# Side-chain requirements of a nanobody against a rhodanese-like domain

## The starting design

The starting design was a 114-residue nanobody modelled against a rhodanese-like domain-containing protein from *Fodinibius*.

Target sequence: MQRISATHLHDRMTSENRPVLINALSEEAFEAKRIPGSINITEHNLECATNVIPDKDQDIVVYCANADCDASPKLAEKLTEMGYNNVWDFEEGLAGWRSEGYRLTGTDVS

Starting nanobody: QVQLVESGGGLVQAEGSLRLSCLVSGDISSEYYMGWYRQAPGKQREFVARISSDGSTRYADSVRGRFTISKDNSKKTLYLQMGSLQPEDTAVYYCRLAGYKVYWGQGTQVTVSS

Predicted starting complex, target first:
Amino acid sequence: MQRISATHLHDRMTSENRPVLINALSEEAFEAKRIPGSINITEHNLECATNVIPDKDQDIVVYCANADCDASPKLAEKLTEMGYNNVWDFEEGLAGWRSEGYRLTGTDVS
Amino acid sequence: QVQLVESGGGLVQAEGSLRLSCLVSGDISSEYYMGWYRQAPGKQREFVARISSDGSTRYADSVRGRFTISKDNSKKTLYLQMGSLQPEDTAVYYCRLAGYKVYWGQGTQVTVSS
Repeated sequence: MQRISATHLHDRMTSENRPVLINALSEEAFEAKRIPGSINITEHNLECATNVIPDKDQDIVVYCANADCDASPKLAEKLTEMGYNNVWDFEEGLAGWRSEGYRLTGTDVS
Repeated sequence: QVQLVESGGGLVQAEGSLRLSCLVSGDISSEYYMGWYRQAPGKQREFVARISSDGSTRYADSVRGRFTISKDNSKKTLYLQMGSLQPEDTAVYYCRLAGYKVYWGQGTQVTVSS
């Protein structure tokens, strides 16, 4: 499973070749605090990924709360098994993103 | 700054073989995907194969068993060994690197005659 750092993810999100960015946390957590531009997919609604991301060649980055959270590597593995060819895990998650000073959005973000 | 240069394309008869190379110049991240894509006349560019920095591979169904992707880290070169070539494999083949940024090569023409 290929990993991506916060600075590399930020560079990719601001480029012409943006990955689809997946927040693997609960819908409630996603709405409260998320990286701008992310969508919410969990193992509980994973089937909808093929409708939302029909292109198996689309670069995908999955993240959750921090490096101790295993929801993102598990979801990334399942997406790979579904046939997505370029799946990345942003292991540092929300914590790493905030640590670099990058903006978060959501109902709990001032 | 990263540049990708493909080579090894050409004209080959059906059932023949070719090996494509993609030479990478510049700094590559420690984590990446490198891959081959192809575009036939009048069609959209399609995935052929990719290899991760740790060596994990995936192939399009249309080439599985006939094509082999590999890399030589010391030469910073990605390879595509193409066997049992058919006319429908005729396309421009592009090298792609997804690392710090996404980079594409200029492509190399592969033409398979019947």

Residues are numbered sequentially along each chain, without an antibody numbering scheme. All structures and binding changes were computed by structure prediction, and none was measured.

In CDR1, Glu31 formed a salt bridge with target Arg3, while Tyr33 lay against target Gln2, Asn86, Val87 and Trp88. CDR2 reached target Gln2, Thr80 and Asn85, and framework residues Tyr37 and Phe47 covered target Asp57. CDR3 faced the helix carrying target His8 and Arg12. Each trial was compared with the template, the best design up to that point.

## CDR2 and CDR3 at the polar surface

In the first trial, S53G/R96L produced a large drop in predicted binding, and the complex could not be placed reliably. Binder Ser53 had hydrogen-bonded to target Gln2, and binder Arg96 had formed a salt bridge with target Asp59, albeit near the like charge of target Arg12. Neither replacement side chain could make those bonds, and either loss may have mattered.

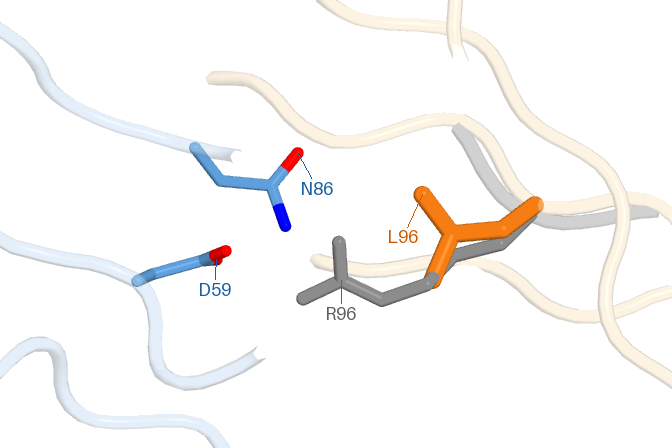
R96L overlaid on the earlier design's pose near target Asp59 and Asn86, with the old side chain gray, the new one orange and target residues blue. Dashes in these pictures mark polar contacts in a single prediction; the discussion ignores those that don't recur across predictions.

With K101R, predicted binding improved. In CDR3, lysine had only grazed target Arg12, whereas arginine packed against target Ser15, perhaps through its longer reach and broad guanidinium group. Binder Tyr33 also gained a hydrogen bond to the backbone of target Gln2. This variant became the template.

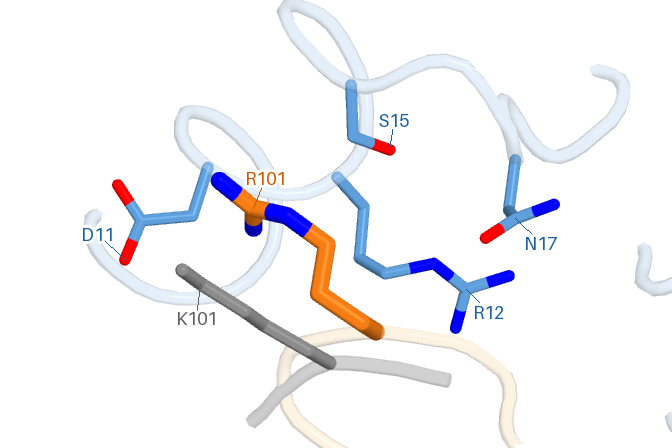
K101R with target Asp11, Arg12, Ser15 and Asn17.

R50Y/S53H was expected to lower affinity sharply, and yielded no dependable structure. In CDR2, Arg50 had bonded to the backbone of target Asn85, and Ser53 to target Gln2. Rigid rings may have been unable to reproduce those bonds, although the two substitutions could not be separated.

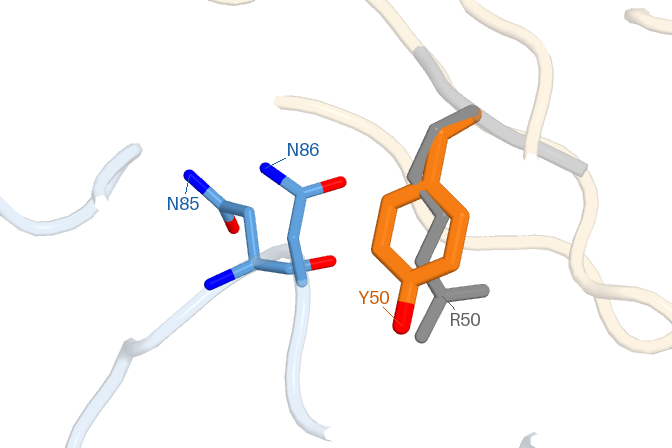
R50Y overlaid on the earlier pose, with target Asn85 and Asn86.

## Around the target's strand and helix

According to the model, Y33I left binding about the same. Isoleucine in CDR1 gave up tyrosine's hydrogen bonds to the backbone of target Gln2 and Val87 but still packed against target Gln2, Asn86 and Trp88, suggesting that nonpolar packing could suffice here. Elsewhere, binder Glu31 and Arg58 gained packing while binder Gly99 lost its bond to target His8. The template was retained.

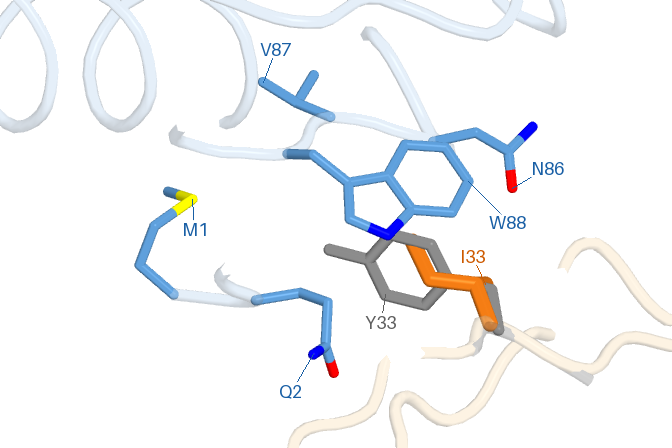
Y33I with target Gln2, Asn86, Val87 and Trp88.

The binder bearing G99S was predicted to underperform the template. The backbone of Gly99 in CDR3 had hydrogen-bonded to target His8, whereas serine merely brushed target Arg12. Serine allows fewer backbone conformations and may, in this setting, have shifted the loop.

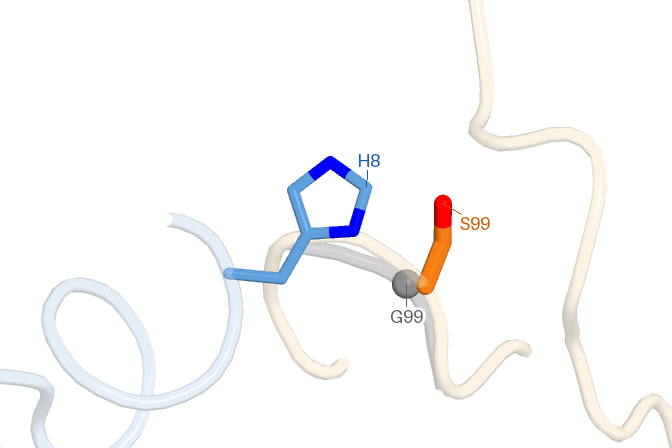
G99S with target His8.

For E31L/R50I/R58K/Y100H, the computed change in binding was a steep decrease, with no reliable placement. In this template, binder Glu31 bonded to target Ser5 and His8, Arg50 to target Asn85, and Arg58 to target Thr80 and Asn85, while binder Tyr100 rested on target His8. Leucine and isoleucine removed polar groups from two of these sites, a plausible but unisolated cause.

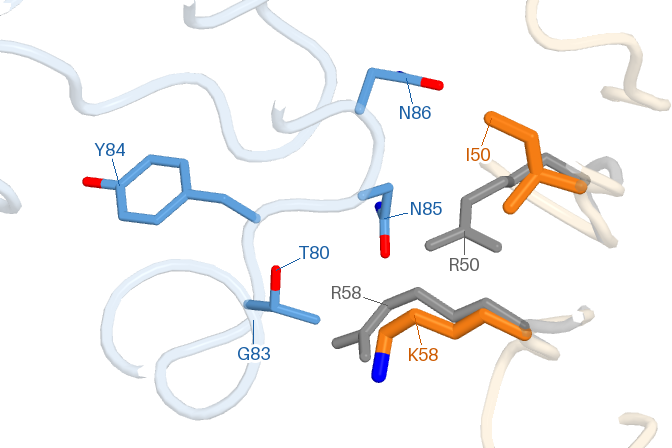
R58K and R50I overlaid on the earlier pose, with target Thr80, Gly83, Asn85 and Asn86.

Predicted binding of the Y33R/R58V/A98F/R101A variant was severely impaired, and its position was uncertain. The binder lost the side chains that had met target Trp88, Asn85 and Ser15. Phenylalanine might also have crowded the space beside target Arg12, Asp59 and Trp88, which binder Ala98 had scarcely touched.

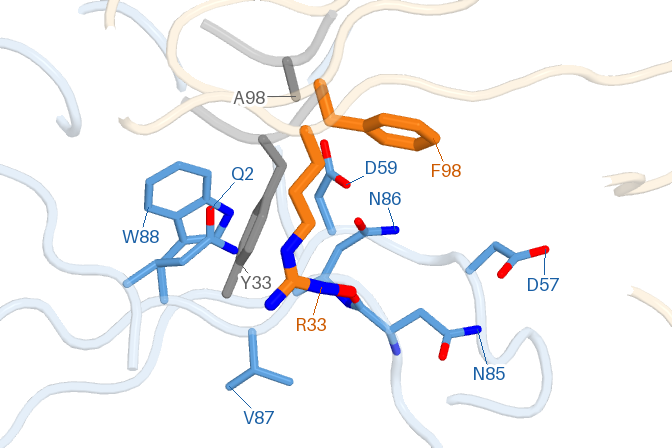
Y33R and A98F with target Gln2, Asp59, Asn86 and Trp88.

Y100E/R101G in CDR3 was expected to reduce affinity greatly. Glutamate still packed on target His8, but glycine gave up the contact with target Ser15, and binder Glu31 and Tyr33 lost bonds to target His8 and Gln2, respectively. Exchanging positive for negative charge near target Asp11 may have contributed.

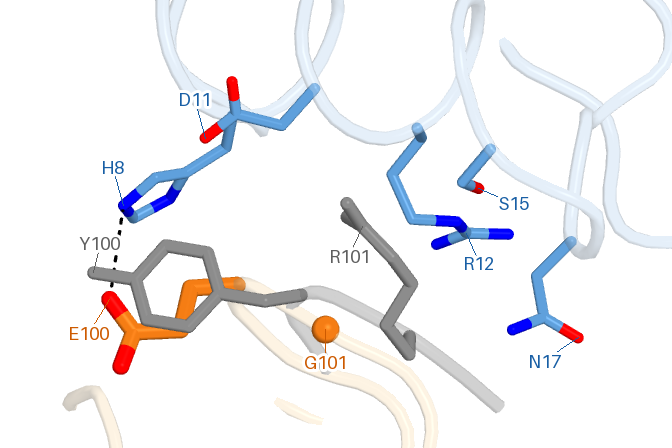
Y100E and R101G with target His8, Asp11, Arg12 and Ser15.

According to the model, Y33I/G99S increased binding, although separately one substitution had been neutral and the other harmful. Binder Ile33 packed as it had alone, but the backbone of binder Ser99 now bonded to both target His8 and Arg12. Binder Arg96 gained a bond to target Asn86, and binder Arg58 packed against target Thr80. The smaller residue at position 33 may have let CDR3 settle differently. Both substitutions entered the template.

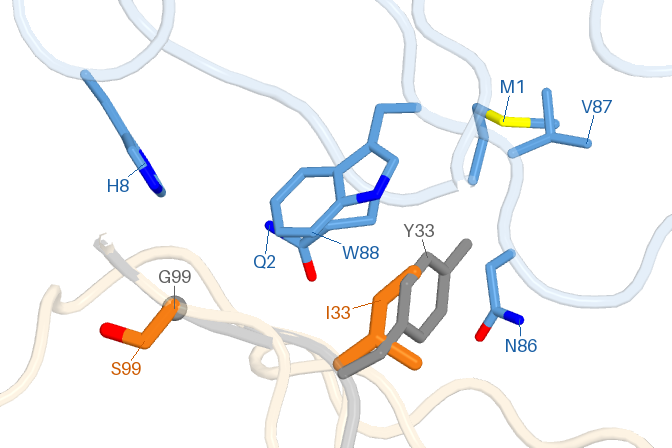
Y33I and G99S with target Gln2, His8, Asn86 and Trp88.

## The target's N-terminal segment

The binder bearing S52D performed like the template in the prediction and was not adopted. Aspartate in CDR2 packed on target Gln2 as serine had, so its charge apparently found no partner. Binder Arg58 lost its packing against target Gly83.

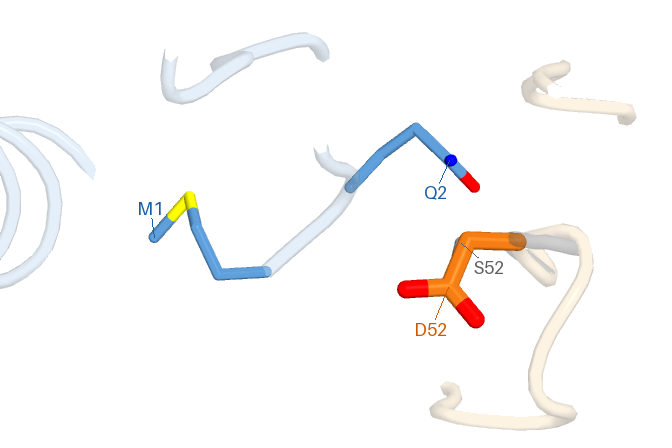
S52D with target Met1 and Gln2.

The predicted effect of E31D/S53T/R58N/Y100L was a large decrease in binding. Binder Thr53 preserved the bonds to target Gln2, and Leu100 packed on target His8 and Asp11. However, the shorter Asp31 lost the bonds to target Ser5 and His8, and Asn58 those to target Thr80 and Asn85. Insufficient reach at either binder position was a likely cause.

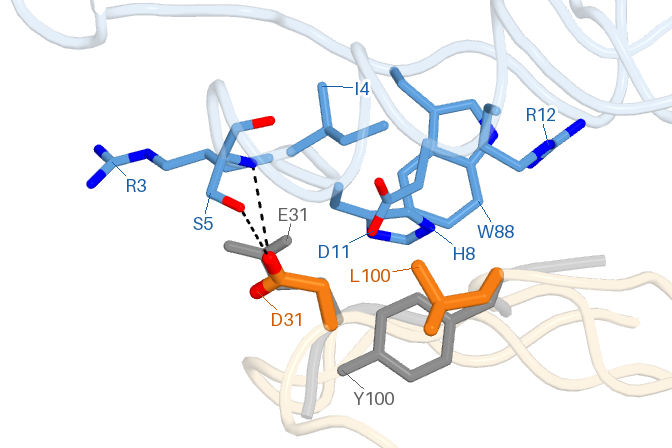
E31D and Y100L with target Ile4, Ser5, His8 and Asp11.

In the E31Q/S52K/S53V/A98G variant, modelled binding was much impaired. Binder Gln31 left target Ile4, Ser5 and His8 for Arg3, and binder Ser29 and Ser99 also lost their bonds to His8. Binder Lys52 and Val53 still touched target Gln2, though valine bonded only through its backbone, and Gly98 made almost no contact. Since glutamine matches glutamate in length, charge may also matter at position 31.

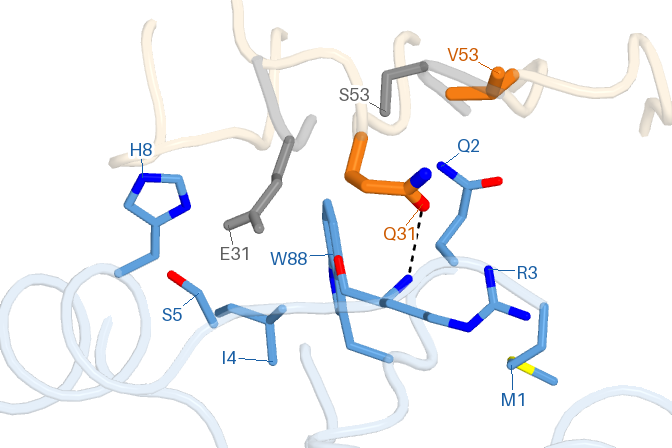
E31Q and S53V with target Gln2, Arg3, Ser5 and His8.

E31D/Y32N in CDR1 was expected to lower affinity. Aspartate packed on target Arg3 instead of bonding to Ser5 and His8, while binder residue 32 stayed marginal to the interface. New contacts from binder Asp54 to target Met1 and from binder Ala98 to target Trp88 apparently did not compensate.

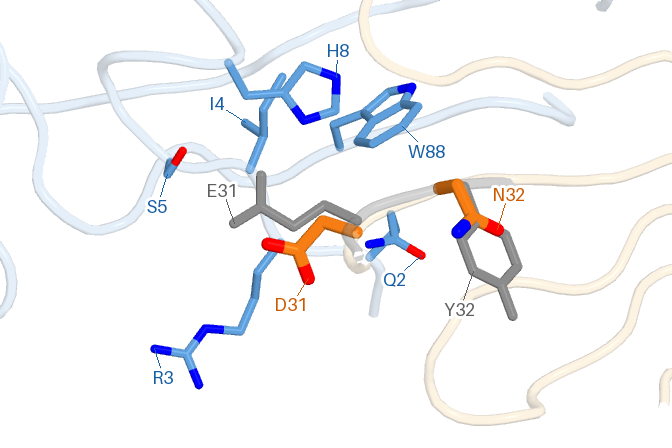
E31D and Y32N with target Arg3, Ser5, His8 and Trp88.

According to the model, E31T/V102I decreased binding markedly, leaving no trustworthy arrangement of the complex. Threonine removed the carboxylate that had reached target Ser5 and His8. Isoleucine was a milder change in CDR3, where valine had packed on target Asn17, but this trial could not apportion the effect.

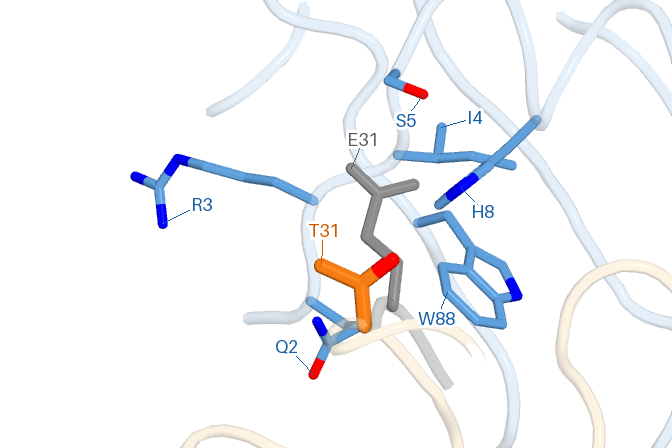
E31T with target Ile4, Ser5 and His8.

The binder bearing E31T alone was predicted to fall far below the template. Threonine made only glancing contacts. Binder Ser29, Arg96 and Ser99 also lost bonds to target His8, Asn86 and Arg12, respectively, suggesting that Glu31 helped position the wider interface.

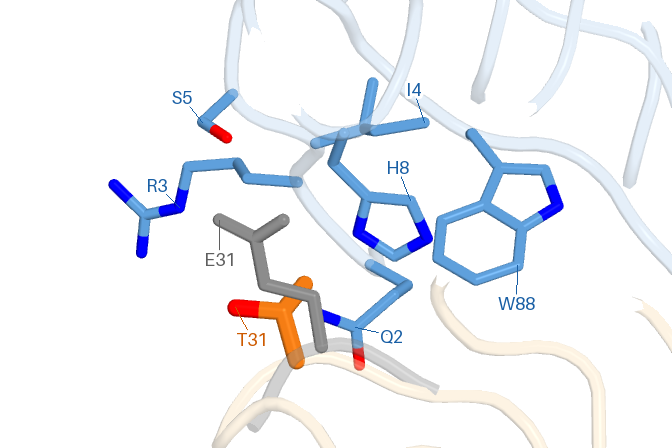
E31T with target Gln2, Arg3, His8 and Trp88.

## The helix flank and the CDR2 edge

For R101P, the computed change in binding was a large decrease. In this template, binder Arg101 formed a salt bridge with target Asp11 as well as packing on Ser15; proline only skimmed target Asn17. Binder Tyr100 moved from target His8 to Asp11, Arg12 and Ser15, and binder Ser29 lost its bond to His8. Both the lost charge and proline's constrained backbone may have contributed.

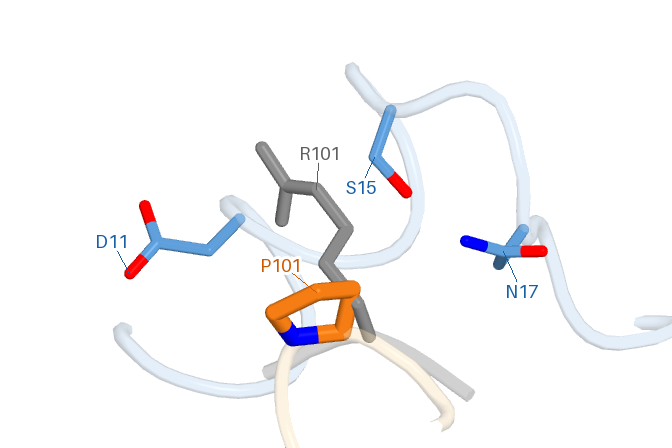
R101P with target Asp11, Ser15 and Asn17.

Predicted binding of the S52D/D54Y/R58K/A98S variant was improved. Binder Tyr54 packed against target Met1 and Gln2 and bonded to Arg3, where aspartate had hardly made contact. Binder Ser98 added hydrogen bonds to target Arg12 and Asp59. Binder Lys58 kept only arginine's packing on target Thr80 and its bond to Asn85, while Asp52 still rested on target Gln2. The new contacts at positions 54 and 98 offered a plausible explanation, though neither was tested alone. All four substitutions were carried forward.

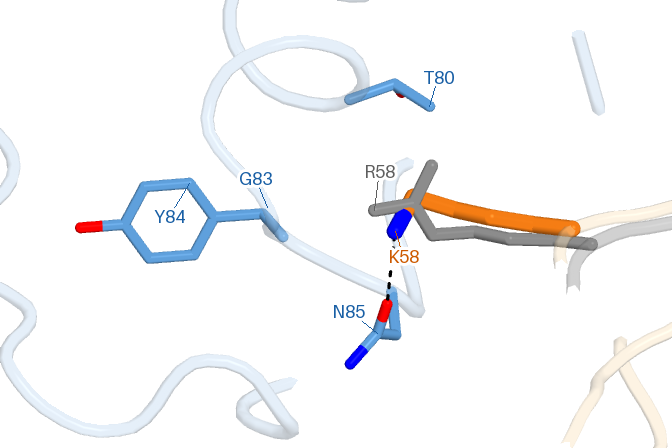
R58K with target Thr80, Gly83, Tyr84 and Asn85.

E31T/Y32R/S53N/S98R was expected to lower affinity drastically, and the binder could not be positioned with confidence. It included E31T, already damaging alone, and replaced the serines bonded to target Gln2, Arg12 and Asp59. Binder Arg98 may also have been crowded or repelled by target Arg12.

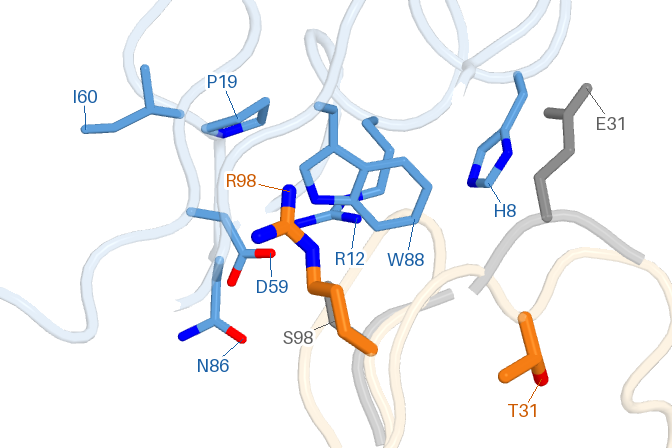
S98R and E31T overlaid on the earlier pose, with target His8, Arg12, Asp59 and Trp88.

## The assembled interface

The best design carried Y33I/S52D/D54Y/R58K/A98S/G99S/K101R. Its interface was modelled with confidence, and it was predicted to bind far better than the starting nanobody.

Final nanobody: QVQLVESGGGLVQAEGSLRLSCLVSGDISSEYIMGWYRQAPGKQREFVARIDSYGSTKYADSVRGRFTISKDNSKKTLYLQMGSLQPEDTAVYYCRLSSYRVYWGQGTQVTVSS

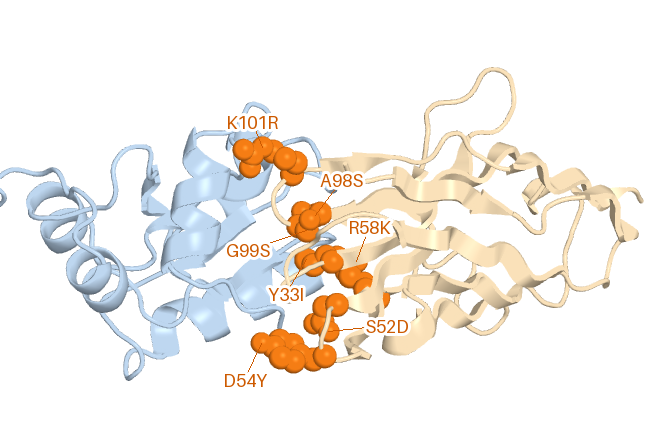
The whole final complex, with the target pale blue, the binder pale orange and side chains that differ from the start as orange spheres.

The predictions most clearly favored glutamate at binder position 31, reaching target Ser5 and His8, and arginine at 101, meeting target Asp11 and Ser15. They favored Ile33 against target Trp88 when paired with Ser99, whose backbone bonded to the target helix. With less isolated evidence, they supported a hydroxyl at 53 for target Gln2, tyrosine at 54 over the target's N-terminus, and serine at 98 between target Arg12 and Asp59. Long basic side chains at 50, 58 and 96 appeared suited to target Asn85, Thr80 and Asp59.

The predictions disfavored shortening or neutralizing Glu31, removing the basic side chain at 101, and introducing Ser99 while Tyr33 remained. Bulky residues at 98 and nonpolar replacements for the binder's interface arginines appeared only in combined variants, all predicted to bind much more weakly.